# Shaping a nanobody against a DUF1844 protein

The target is a bacterial protein containing a DUF1844 domain, and this sequence may be just one domain of it: MEKHTTEPLDYPQVNFTNFVISLSTSALFQFGDFPEYEGGKAEKNLPAAKQTIDILDMLNEKTKGNLDQNEASLIQGVLYELKMRYVKEKV

The site combines helical surface, around I21, L28 and E81, with a loop carrying D33 and F34. The binder is a nanobody, numbered sequentially along its chain.

Starting design: QVQLQESGGGLVQAGGSLRLSCAASGTTDIILLAGWYRQAPGKEREFVATISYLGGTGYADSVKGRFTISRDNAKNTVYLQMNSLKPEDTAVYYCAVHFLLSLTEKYWGQGTQVTVSS

Modelled complex:
């Protein structure tokens, strides 16, 4: 897993793992677990969370056969967690 | 068992500084998203600051410019540097985290008291 080097102003390296991490973080904000950046109140946005999950689904499909073991395990694990959470939120 | 241990609280004079730490133990999972909250007596728990694994940060307006959140991924630890402290900052401070491989679970620490005297 890529290590954050020091300061919030450093740009993350572009790789598949960091992209999946970024989308996972977005989904957590959309489920309302933390306020978005720059303060504010945490607000649930289930339509946006669904869109993020659909993006991850599409990414997983388009990259089949082209991921290393850690990458594949990560995106599949993230999808499982987010889909289960989405189902709980819809009930 | 995953545990979050806050430390660094205490009594400090107005204008002073404190550094809080939140160390995760009992797991090898990565802190994906973390934050600090605080609760003063008789008030609801309020958001203070957040940091993501990739370095994005956010602050409540009441602390922006005075508080800095940071992380040390090697130590699985999140920090809150609190400068220019005011009596209004007096509260129990809690850390909260989501880990990457159990990303939808939110973990809370037990809290550390910060008291700012005039």
């Amino acid at each position: 897993m890529e290590k954050h080097t020091t300061e919030p102003l450093d740009y993350p390296q572009v790789n598949f793992t960091n992209f999946v991490i970024s989308l996972s973080t977005s989904a957590l904000f959309q489920f309302g677990d933390f306020p978005e950046y720059e303060g504010g109140k945490a607000e649930k946005n289930l339509p946006a969370a669904k869109q993020t999950i659909d993006i991850l689904d599409m990414l997983n499909e388009k990259t089949k056969g082209n991921l290393d073991q850690n990458e594949a395990s990560l995106i599949q694990g993230v999808l499982y967690e987010l889909k289960m959470r989405y189902v709980k939120e819809k009930v | 068992q995953v545990q979050l241990q806050e430390s660094g609280g205490g009594l400090v004079q107005a204008g002073g500084s404190l550094r809080l730490s939140c160390a995760a133990s009992g797991t090898t999972d990565i802190i994906l998203l973390a934050g600090w909250y605080r609760q003063a007596p008789g008030k609801e728990r309020e958001f203070v600051a957040t940091i993501s694994y990739l370095g994005g940060t956010g602050y409540a307006d009441s602390v922006k410019g005075r508080f800095t959140i940071s992380r040390d991924n090697a130590k699985n630890t999140v920090y809150l540097q609190m400068n220019s402290l005011k009596p209004e900052d007096t509260a129990v401070y809690y850390c909260a985290v989501h880990f990457l491989l159990s990303l939808t679970e939110k973990y809370w620490g037990q809290g550390t008291q910060v008291t700012v005297s005039s």

Each trial changes the incumbent, the best design so far. All structures and effects are computed, by comparing predicted interfaces, and none is measured.

## CDR3 and CDR2 on the loop and helices

The binder is altered by L101K+K106L, and its predicted grip tightens. In CDR3, K106 hydrogen-bonds to the backbone of target D33 and packs on F34. Leucine gives up that bond but packs against both, which plausibly suits the aromatic ring better. Position 101 only grazes target E81 either way. Both changes carry forward.

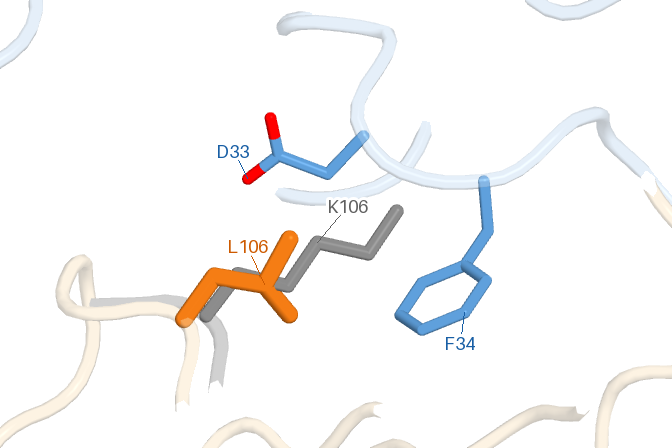
K106L beside target D33 and F34, with the old side chain gray, the new one orange and target residues blue. The close-ups each come from a single predicted structure, whose polar contacts are dashed; the text goes by what most predictions agree on, which may be fewer bonds.

Once L54F+T104S is in the sequence, predicted affinity is higher. In CDR2, F54 keeps leucine's contacts with target P12, I21 and S22 and also reaches N18. In CDR3, serine retains threonine's hydrogen bond to target E81 and adds one through its backbone, though it leaves L82. Either change could be responsible, and both join the incumbent.

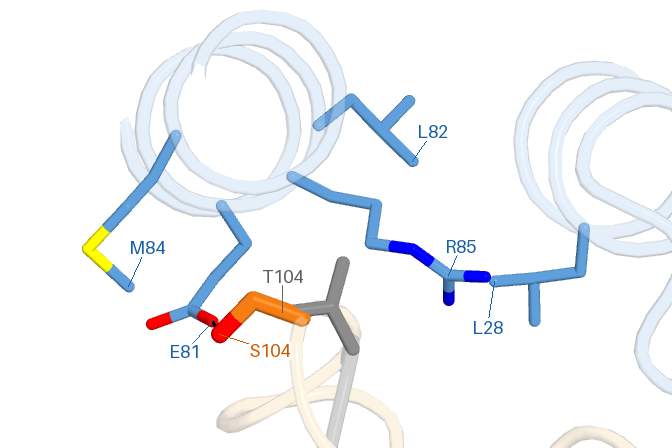
T104S among target L28, E81, L82, M84 and R85.

If F54H+L106N is made, binding is predicted to be far poorer. Histidine loses target S22, while asparagine makes no steady contact where leucine covered D33 and F34. Both replace hydrophobic side chains with more polar ones, which may explain the drop.

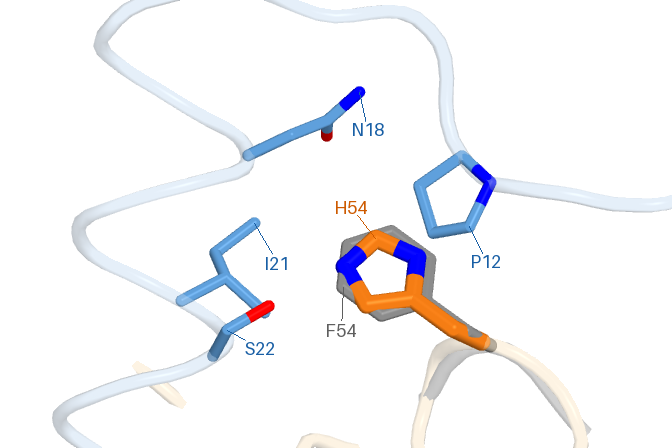
F54H with target P12, N18, I21 and S22.

## Around the target's E81

With L33V+S104K introduced, modelled affinity falls. In CDR1, valine touches the same target L28, F29 and F34 as leucine, though perhaps less snugly. K104 trades serine's side-chain hydrogen bond for a salt bridge to target E81, but opposite charges are not enough to make this pair an improvement.

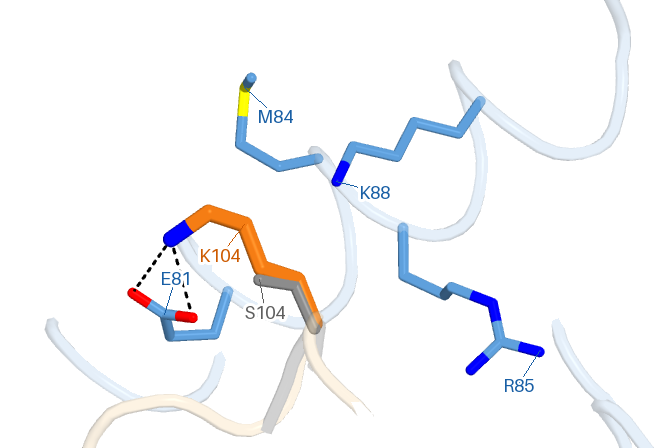
S104K near target E81, M84, R85 and K88.

The binder is altered by S102K+S104I, loosening its predicted grip. Position 102 still only brushes target E81. Isoleucine has no hydroxyl to bond with that glutamate, and it packs on M84 in place of R85. Binder E105 also loses its salt bridge to target K88. The missing polar contacts are a likely cost.

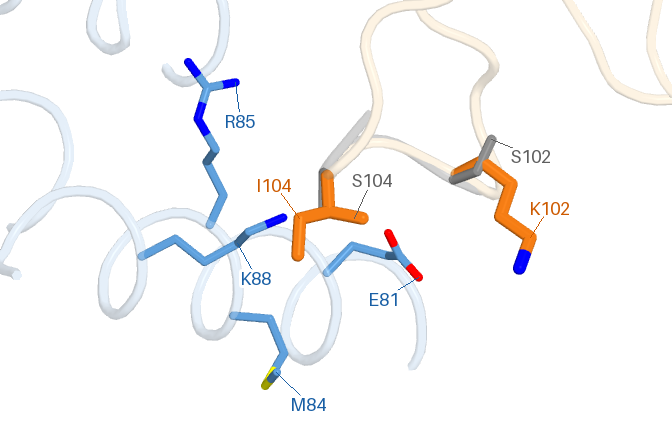
S104I and S102K with target E81, M84, R85 and K88.

## The CDR2 side of the interface

Once F54Y+G58L is in the sequence, predicted affinity is essentially unchanged. Tyrosine gains a hydrogen bond to target N18 but leaves S22. Also in CDR2, L58 packs along the target loop from P35 to E38, where glycine only skimmed H4. The extra contact brings no net benefit, so the incumbent stays.

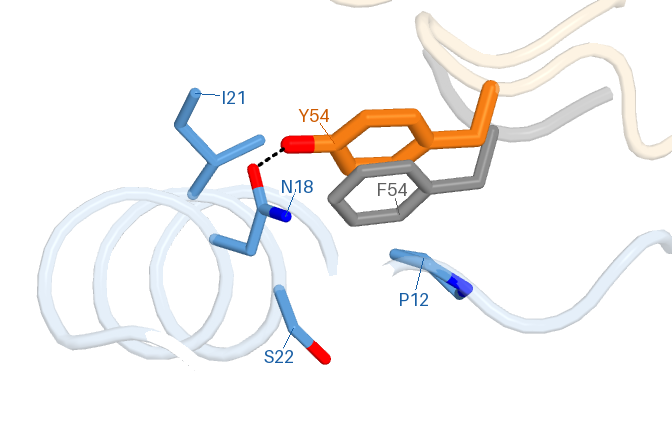
F54Y against target P12, N18, I21 and S22.

If F54Y+Y59N is made, binding is likely to be comparable. Tyrosine makes the same exchange, and CDR2 position 59 stays at the fringe of target E38 and G39. Seen with different partners, the added hydroxyl looks roughly neutral.

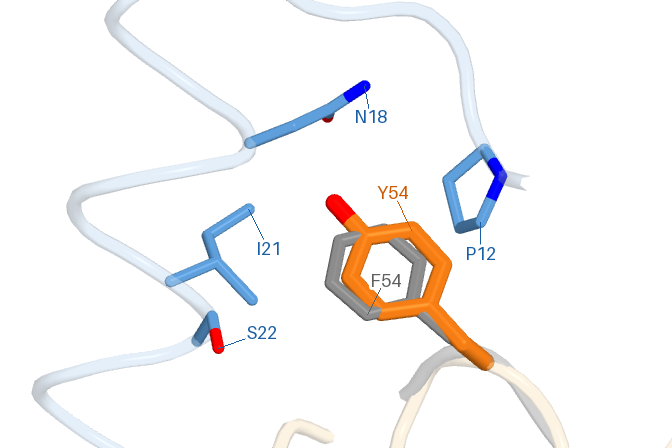
F54Y and target P12, N18, I21 and S22.

With F54L+G55L introduced, computed affinity holds about steady. Leucine at 54 drops target S22, while L55 reaches T25, where glycine had no lasting contact. Either the ring at 54 is dispensable or the new neighbor makes up for it.

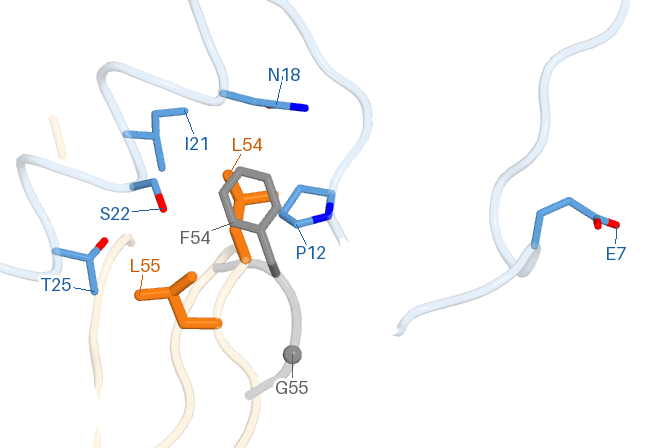
F54L and G55L with target E7, P12, N18, I21, S22 and T25.

## CDR3 across the site

The binder is altered by L100F+L106N, and its predicted grip loosens sharply. F100 adds target I21 to leucine's contact with L74, but N106 scarcely reaches D33 and F34, and framework F47 loses F34 too. L106N has now appeared in two large drops, which points to the leucine's importance, although it is never changed alone.

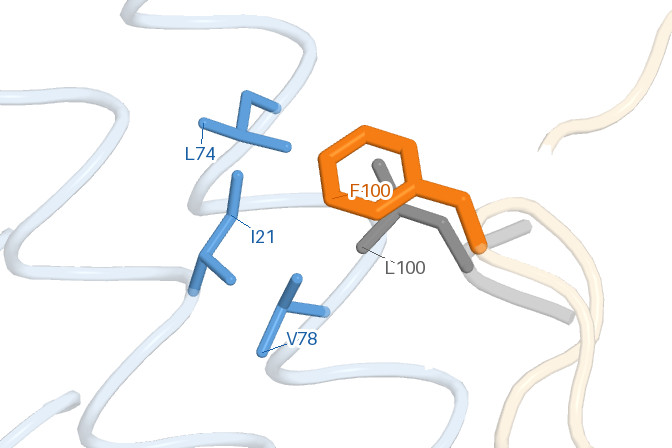
L100F beside target I21, L74 and V78.

Once H98Y+S104W is in the sequence, predicted affinity is lower. Y98 keeps histidine's packing on target L28 and hydrogen bond to D33, adding contact with F34 and a bond to R85. Tryptophan spreads onto target M84 and K88, but the side-chain bond to E81 and binder E105's salt bridge disappear. Added bulk apparently cannot replace them.

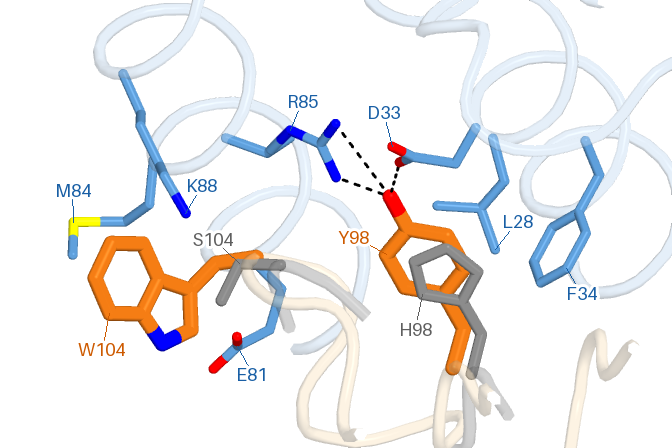
H98Y and S104W with target L28, D33, F34, E81, M84, R85 and K88.

## Facing the target's loop

If T50Y+G55S is made, binding is expected to be comparable. At the start of CDR2, tyrosine extends threonine's packing on target F34 to F29, while binder A96 loses F34, perhaps an even trade. S55, like glycine, finds no stable partner.

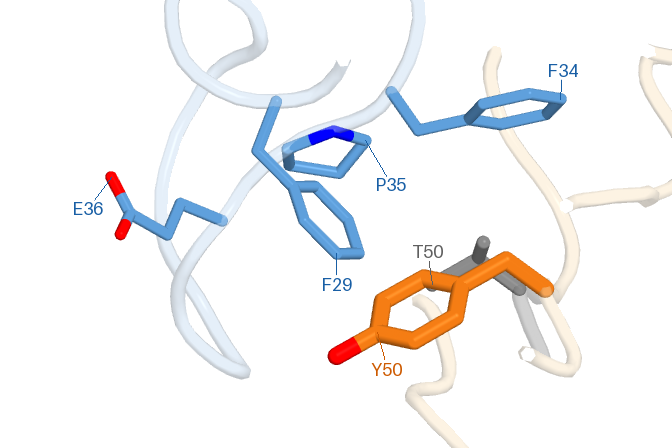
T50Y near target F29, F34, P35 and E36.

With G35Q+G58R introduced, modelled affinity falls steeply. R58 gains a hydrogen bond to the backbone of target E36. In CDR1, Q35 packs on target F34, which glycine hardly touched, but the binder's framework residues Y37 and F47 lose that ring. Glutamine may be filling space that F34 needs.

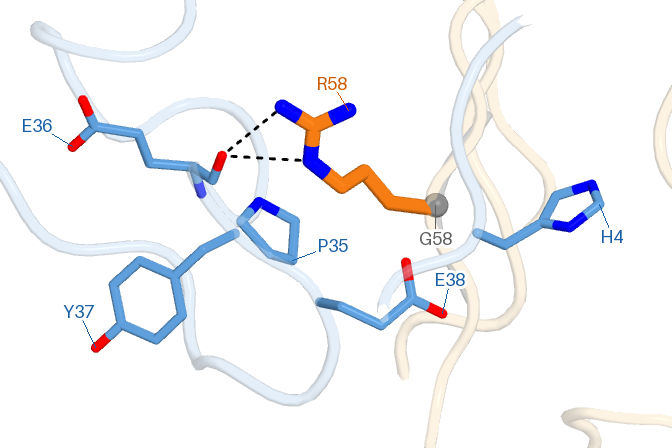
G58R with target H4, P35, E36, Y37 and E38.

The binder is altered by G55R+Y59G, leaving its predicted grip much as it was. R55 forms a new salt bridge with target D10, and G59 makes a backbone hydrogen bond with target G39. Meanwhile, framework K64 loses its bridge to target E38, so gains and losses may cancel.

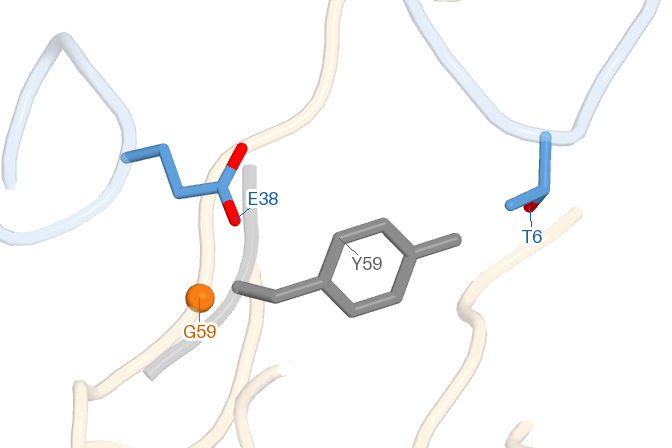
Y59G near target T6 and E38.

Once L33D+G35S is in the sequence, predicted affinity is far lower. The binder can no longer be placed reliably, so there are no new contacts to read. Aspartate would put a charge where leucine meets target L28, F29 and F34, a poor chemical match, and serine might also crowd F34.

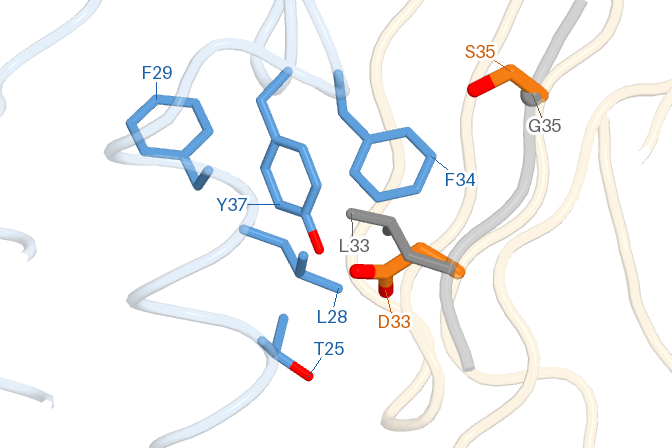
L33D and G35S with target T25, L28, F29, F34 and Y37.

## CDR2 and CDR3 along the helices

If Y53M+H98K is made, binding is predicted to be much poorer. In CDR2, methionine packs on target I21 as tyrosine did. K98 replaces histidine's hydrogen bond to target D33 with a salt bridge, but brings its positive charge close to R85. That repulsion may contribute, along with binder F47 losing F34 and L106 losing D33.

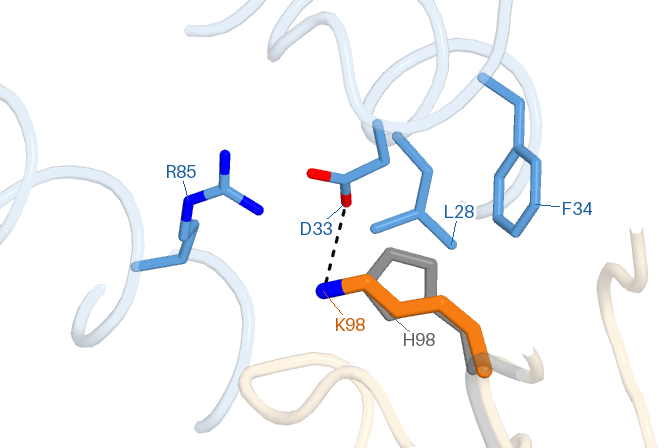
H98K among target L28, D33, F34 and R85.

With S52N+S102R introduced, predicted affinity rises. Before and after, CDR2 position 52 only skims target T25 and CDR3 position 102 only skims E81, so the contacts do not explain the gain. Both changes are kept.

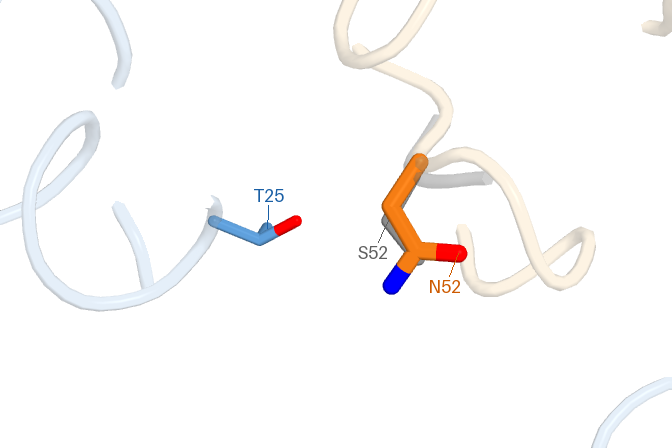
S52N beside target T25.

## What the target wants

The best design carries S52N+L54F+L101K+S102R+S104S's surrounding CDR3 change T104S, together with K106L. It has a confidently modelled interface and is predicted to bind far better than the start.

Final design: QVQLQESGGGLVQAGGSLRLSCAASGTTDIILLAGWYRQAPGKEREFVATINYFGGTGYADSVKGRFTISRDNAKNTVYLQMNSLKPEDTAVYYCAVHFLKRLSELYWGQGTQVTVSS

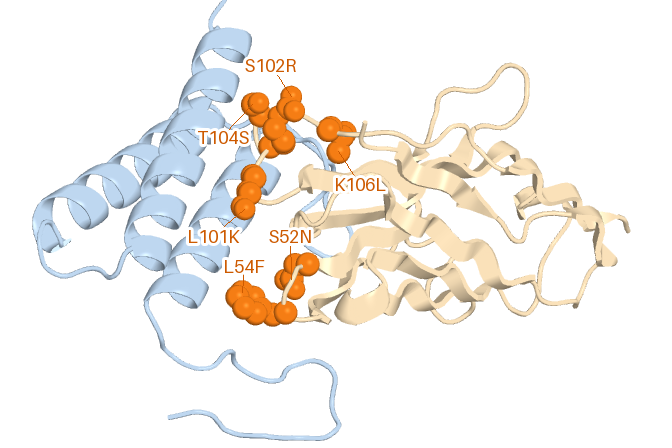
The final complex, with the target pale blue, the binder pale orange and side chains that differ from the start as orange spheres.

Because changes come in pairs, preferences at single positions are inferences. The predictions favor a hydrophobic cradle for target F34, built from binder L33, Y37, F47 and L106, with glycine at 35 leaving room. Along the helices, they favor retaining L100 against target L74 and L103 against L28, V78 and L82. Binder Y53 covers target I21, and position 54 accepts phenylalanine, tyrosine or leucine.

Polar contacts appear to need a precise fit: a small serine at 104 for target E81, and histidine at 98 for target D33. Positions 55 and 59 seem tolerant. The predictions argue against a charge at binder position 33, asparagine at 106, larger residues at 35 or 104, and lysine at 98, where reaching target D33 also means approaching R85.